# Designing a minibinder against a cupin protein

The surface this binder covers is built largely from loops, with a short helix at one side and strands at the other. It mixes exposed hydrophobic side chains, several of them prolines, with charged groups and open backbone. It belongs to a cupin type-2 domain-containing protein from Gammaproteobacteria.

Target sequence: MIKTRIIETAIDENGNSYIFLDKEQTGWDLPGHTITDLFFSEQCPPDMLATNHEMEDKNFNLKPNQLRFFRSDIFPTKPVYDKLPSDEKPKDFKTLFYHSTTTVDYVMVTRGEIVMIVADKKVTLKAGDVVIQRGAAHAWHNYTNEVATIMGVMIGVELPKQFKRIDTVQPD

Starting binder, 64 residues: MFEYTKEEAMLLFLLVYLEDRPELYEQVKKMREEARKIKDLEKRREAIRKFLKKFFKENNFYYP

Modelled complex:
Amino acid sequence: MIKTRIIETAIDENGNSYIFLDKEQTGWDLPGHTITDLFFSEQCPPDMLATNHEMEDKNFNLKPNQLRFFRSDIFPTKPVYDKLPSDEKPKDFKTLFYHSTTTVDYVMVTRGEIVMIVADKKVTLKAGDVVIQRGAAHAWHNYTNEVATIMGVMIGVELPKQFKRIDTVQPD
Amino acid sequence: MFEYTKEEAMLLFLLVYLEDRPELYEQVKKMREEARKIKDLEKRREAIRKFLKKFFKENNFYYP
């Protein structure tokens, strides 16, 4: 079970610094992924004095000006490939989990190695590498035998007319 | 050579990661077995997609 220590600092009514919370956040388990919500704001800019940053809706498609800070632990895709008979391997496995969100995302790989797929391009990323997603559809694939971690901030935005909604189960 | 769609790949992905949750595993396994009987590719994809939308909603599996 993946757990993340979260420390949130604040100022009091006199402007003095304090530690508002120090907690261990348990990840939310999905098949092949664990998502940890770190911070949520109903607005951009966030209210410096707000004390409730709980996210009610787990939807990755944010409303304009909502902000979500998250950790995603992405489990290996390799075991799926290894279980397929050689004559049943998919022609285009790259589209698994291919999606867009109604957001601009600021993402860092913090552990392991992950492959990002955008259109017909594959980009291999290591810890310390950064991705900025400006509405592009993409997939994350972990071709290693170990968990990879990405951390990021998603900000809901007004959508340009050319934005295409693509979800994990939508037709290509 | 048999070619998988992304919908079929998703079923196999779920079978790998649901081995410790027998009731869910069996639902996915049954769907995969039934989908493989559908010869028309687009009908097969639609059947799997309909299953996945319901399955994710019922189990609070909120993928993007």

The binder's first helix lies across target residues Pro31, Val80, Leu84, Phe93, Leu96 and Phe97. Its N-terminal loop sits beside the target's Glu88 to Lys91, and its C-terminal tail reaches toward the target's His33, Phe60 and His99. All structures and binding outcomes here are computer predictions, not measurements. Each round edits the current lead and is compared with it.

1. E3Y/K6H/Y62D is predicted to impair binding greatly. Binder Glu3 had grazed the target's Lys91, Lys6 had rested on Thr95 and hydrogen-bonded to the Gln170 backbone, and Tyr62 had lain against Trp28 and Lys58. The variant has no reliable placement, and the blame cannot be divided among the edits.

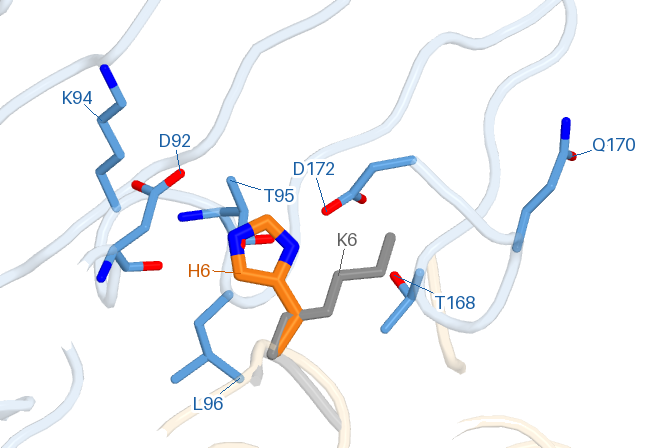
K6H overlaid on the earlier pose near Thr95 and Gln170, with the old side chain gray, the new one orange and target residues blue. Here and below, any dashes link polar atoms that lie close in one sampled model; a bond that most other predictions lack is treated as absent in the text.

2. N60K gives higher predicted affinity and becomes the current lead. This position in the binder's tail only brushes the target's Leu30, before and after. Elsewhere, binder Val16 and Tyr62 lose touch with the target's Pro79 and Trp28, respectively. The contacts do not explain the gain.

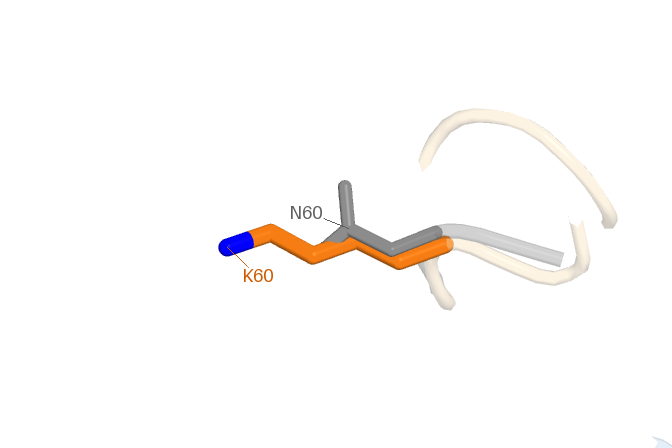
N60K, with no target residue close enough to be drawn.

3. With E3I/K6L, predicted affinity decreases sharply. Hydrophobic side chains replace the binder's charged ones beside the target's Lys91 and Thr95, and no dependable pose emerges. The same positions changed in round 1, so one or both may be sensitive.

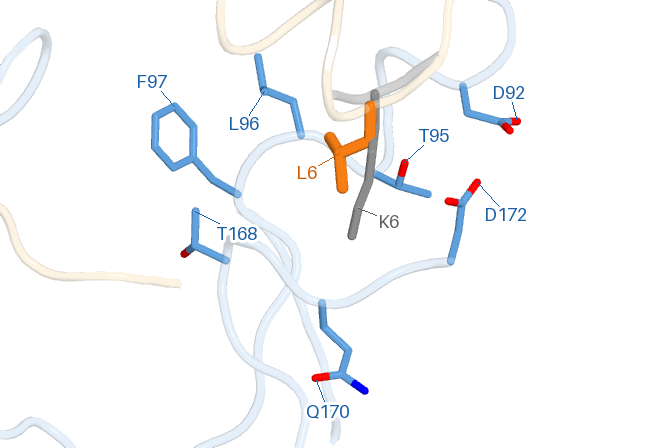
K6L overlaid on the earlier pose near target Thr95, Leu96 and Gln170.

4. Y63N scores far below the current lead. Binder Tyr63 had nestled among the target's Leu30, His33, Phe97 and Thr168, with a hydrogen bond to the Pro31 backbone. The variant cannot be placed with confidence. Asparagine can hydrogen-bond too, but probably lacks the reach and ring surface this site needs.

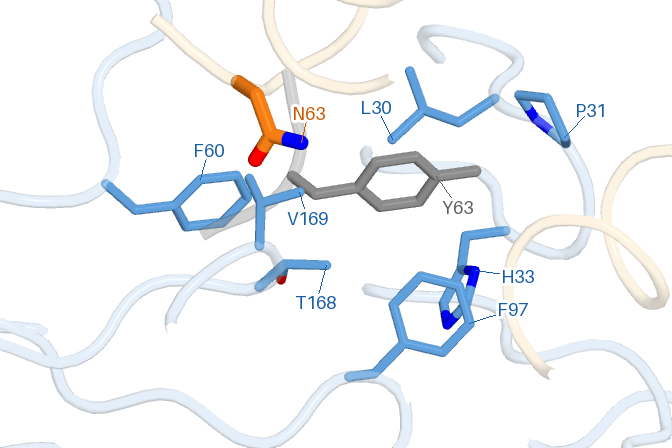
Y63N overlaid on the earlier pose near target Leu30, Pro31, His33 and Phe97.

5. F61L/Y63A/P64R is predicted to bind much worse, with no trustworthy pose. Binder Phe61 had covered the target's Leu30 and Pro31, while Pro64 had met Phe60 and His99 and made backbone hydrogen bonds with Thr168. Given round 4, losing Tyr63 could be enough, so little can be concluded about the other edits.

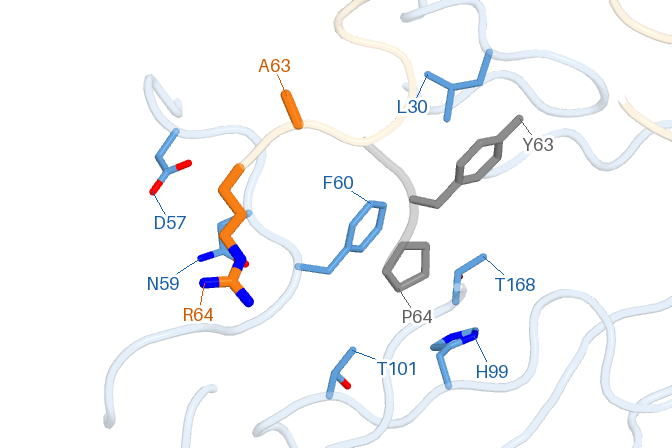
P64R and Y63A overlaid on the earlier pose near target Leu30, Phe60 and His99.

6. Predicted affinity is far lower for L18K. Leu18, in the binder's first helix, had leaned on the target's Pro31, and the variant has no settled position. A charge may be unwelcome beside that nonpolar ring, or the leucine may help hold the binder's own fold together.

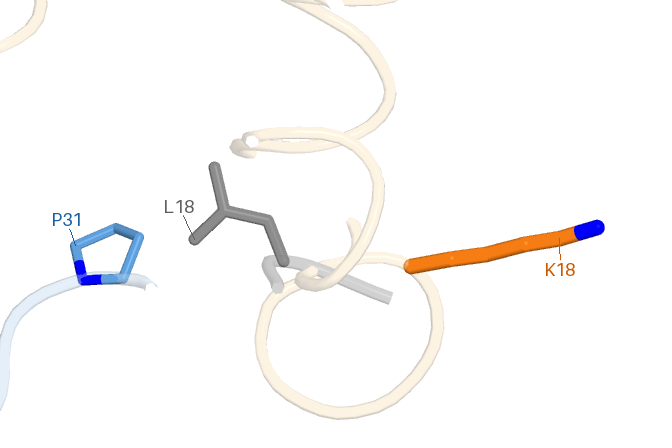
L18K overlaid on the earlier pose beside target Pro31.

7. E3A/L52V also scores far below the current lead, and its placement is uncertain. Binder Leu52, in the third helix, had touched the target's Val169, and valine is shorter and less suited to a helix. Glu3, near the target's Lys91, has now been replaced in three poorly scoring variants, though never alone.

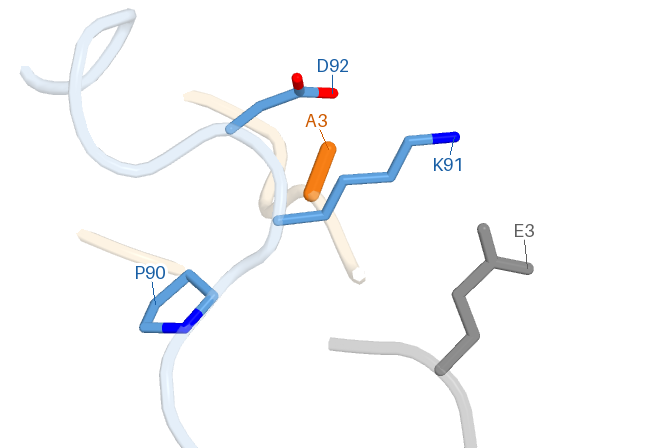
E3A overlaid on the earlier pose near target Pro90, Lys91 and Asp92.

8. K6P/A9L is predicted to improve binding and is carried forward. Binder Pro6 keeps the contact with the target's Thr95, and Leu9 meets Pro90, Phe93 and Leu96, as alanine did. Leucine may fill that hollow better, and proline may steady the start of the helix, but neither is tested alone. Binder Met1 gains contact with the target's Lys89 and Lys91, and Phe2 gains a backbone hydrogen bond with Lys89, while Tyr63 leaves Thr168.

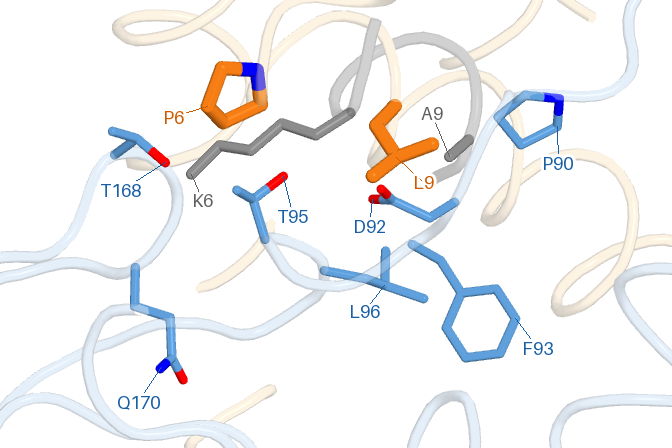
A9L and K6P near target Pro90, Phe93, Thr95 and Leu96.

9. F2K/Y17A/P64I leaves predicted affinity about the same, so the lead stays. Binder Lys2 keeps the backbone bonds to the target's Lys89 and Lys91. Ala17 retains Pro31 but gives up Gly32, Val80 and Phe97, while binder Phe13 shifts toward Pro31 and Phe97, perhaps compensating. In the tail, which by now reaches the target's Ile35 and Phe70, Ile64 adds Met154 but loses backbone bonds to His99 and His138. Gains and losses may cancel.

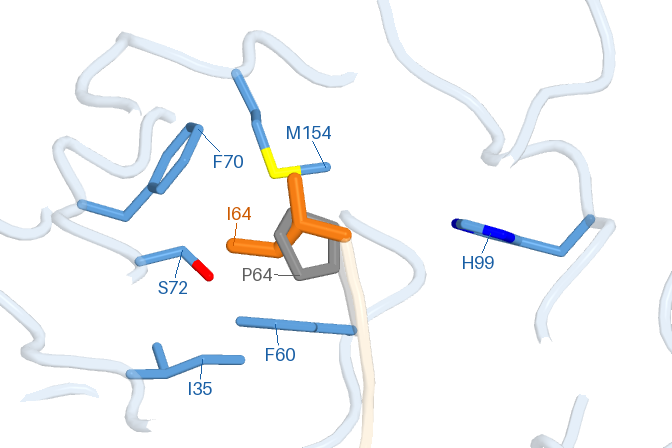
P64I among target Ile35, Phe60, Phe70 and Met154.

10. L12P is predicted to bind worse. Binder Leu12 had rested on the target's Leu84, whereas proline touches Glu88 instead, and the binder's N-terminus loses some contacts. Proline in mid-helix breaks the backbone hydrogen bonding, so distortion probably adds to the cost of the lost hydrophobic contact.

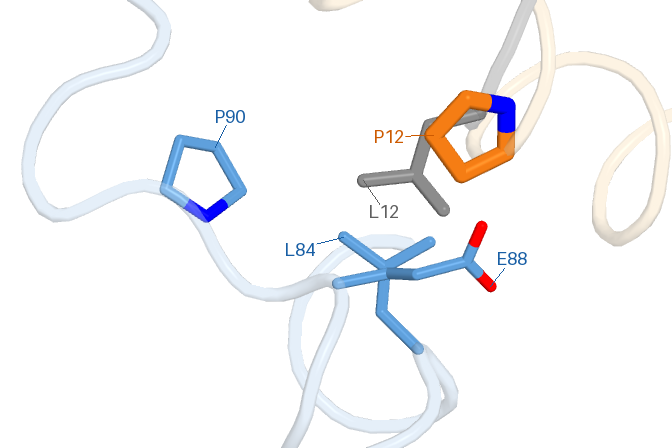
L12P near target Leu84, Glu88 and Pro90.

11. Predicted affinity decreases steeply with F13P. Binder Phe13 had filled a hydrophobic site formed by the target's Val80, Tyr81, Leu84, Pro90, Phe93 and Leu96. Proline reaches only Leu84 and Leu96, and the pose shifts. The missing ring and a disturbed helix probably both contribute.

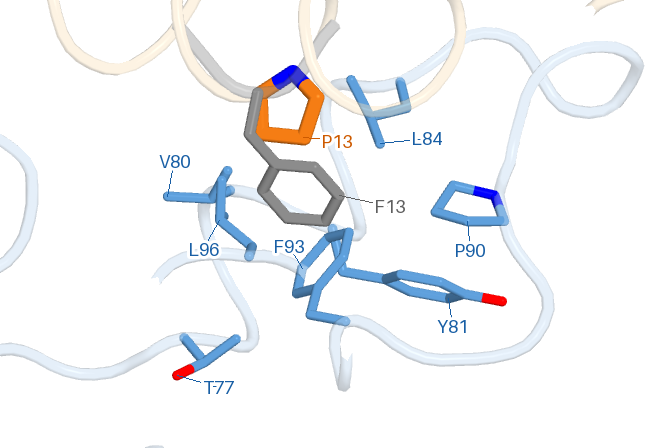
F13P near target Val80, Tyr81, Leu84, Phe93 and Leu96.

12. F2Y scores level with the current lead and is not kept. Binder Tyr2 preserves the packing on the target's Asp87 and Glu88 and the backbone bonds to Lys89 and Lys91. It adds a hydrogen bond to the Asp87 backbone, which may earn little where water competes for the same groups.

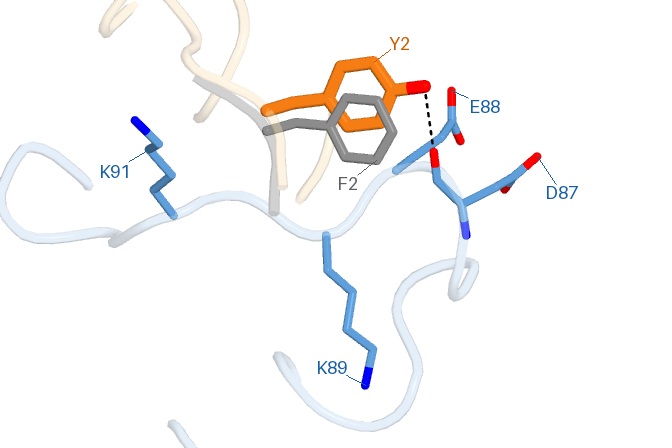
F2Y beside target Asp87, Glu88, Lys89 and Lys91.

13. For Y62R, predicted affinity is much lower. Binder Tyr62 had lain against the target's Lys58, Asn59, Phe60 and Pro171, while arginine merely grazes Asp29. Contacts change as far away as binder Glu3, which loses the salt bridge it makes with the target's Lys91 in the lead. The aromatic ring seems to help seat the tail.

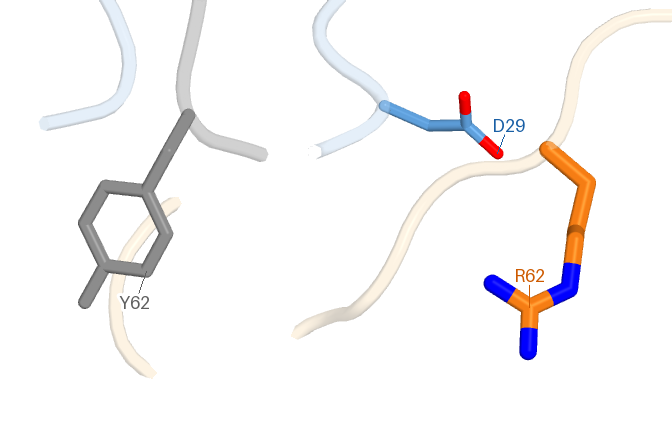
Y62R near target Asp29, with the old binder overlaid on the new pose.

14. P6F is predicted to impair binding severely. Binder Pro6 had sat against the target's Thr95, and the variant has no reliable pose. Since both lysine and proline are accommodated here, a bulky aromatic ring may simply fit badly.

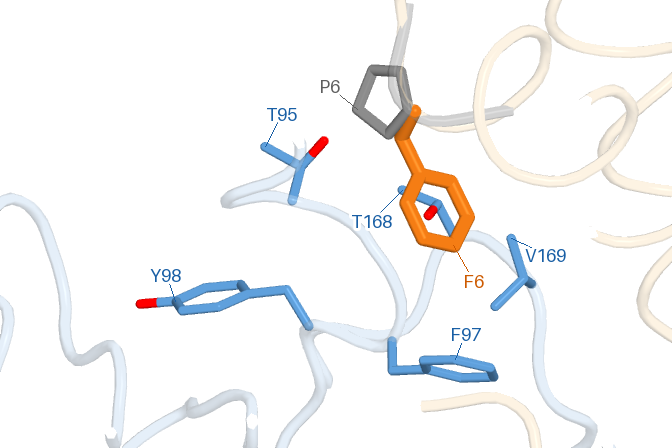
P6F overlaid on the earlier pose near target Thr95, Phe97 and Thr168.

15. L9Q/L12F scores far below the current lead. Binder Gln9 keeps the target's Pro90 but loses Phe93 and Leu96, while Phe12 keeps Leu84 and adds Lys83. Binder Phe2 also loses its backbone bond to Lys89. A polar amide in a hydrophobic hollow is a plausible cause, though the larger ring at 12 may share the blame.

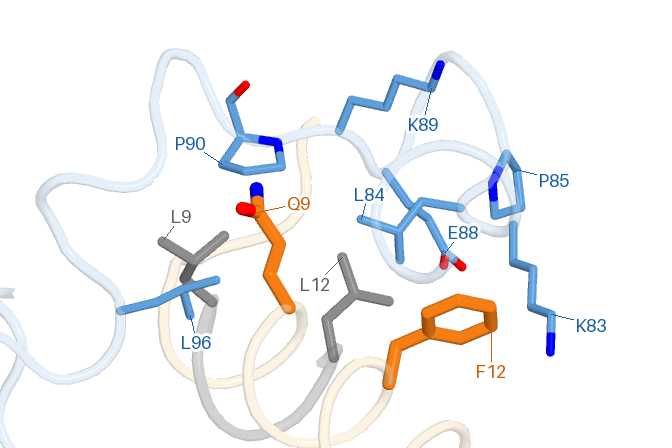
L9Q and L12F near target Lys83, Leu84, Pro90 and Leu96.

16. With M1G/F2K/R36K, predicted affinity increases, and the variant becomes the current lead. Binder Gly1 only skims the target's Lys89, Pro90 and Lys91, where methionine had packed. Lys2 sheds the packing on Asp87 and Glu88 but keeps the backbone bonds. In the second helix, Lys36 makes no lasting contact, whereas arginine had paired with the target's Glu88. These losses do not explain the gain, and no edit can be singled out.

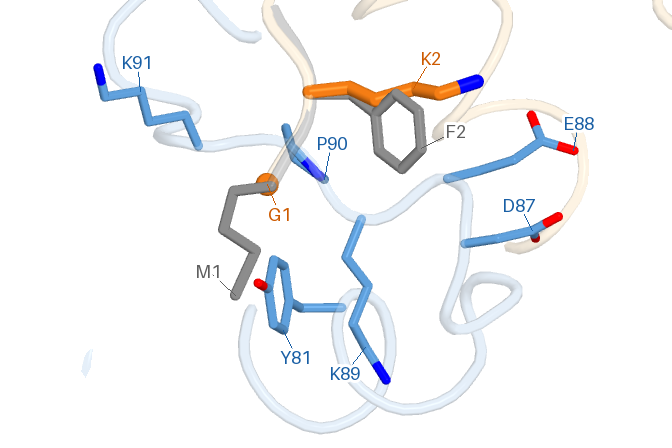
F2K and M1G near target Asp87, Glu88, Lys89 and Lys91.

The best design overall is that of round 16. It carries M1G/F2K/K6P/A9L/R36K/N60K, has a confidently modelled interface and is predicted to bind far better than the starting design.

Final sequence: GKEYTPEELMLLFLLVYLEDRPELYEQVKKMREEAKKIKDLEKRREAIRKFLKKFFKENKFYYP

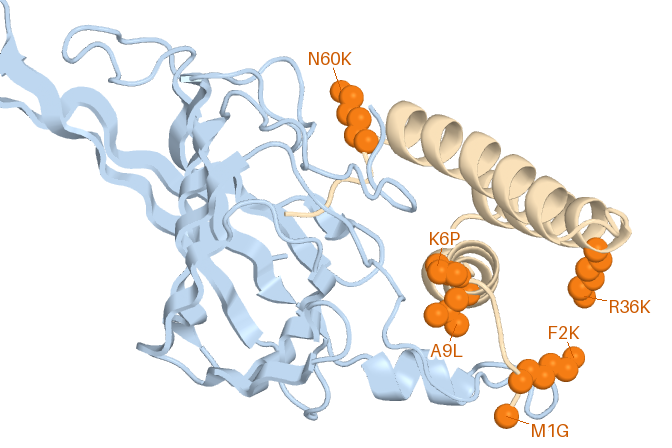
The final complex, with the target pale blue, the binder pale orange and side chains that differ from the start shown as orange spheres.

The predictions favor an unbroken first helix with a hydrophobic face. That means binder Phe13 in the site between the target's Val80 and Leu96, Leu9 against Pro90 and Phe93, Leu12 on Leu84, and a nonpolar residue at 18. Proline suits position 6 at the helix start, at least alongside Leu9, while Tyr17 looks more negotiable.

In the binder's tail, they favor tyrosines at 62 and 63, facing the target's Phe60 and Phe97, respectively. Position 64 appears to accept proline or isoleucine. At the other end, position 2 bonds to the target's Lys89 and Lys91 through its backbone and tolerates varied side chains. Keeping Glu3 beside Lys91 is prudent, though its role is never isolated, and lysine is favored at binder position 60 for reasons the contacts do not show.

The changes the predictions argue against are prolines in the middle of the first helix, phenylalanine at 6, and polar or charged replacements at 18, 62, 63 and probably 9.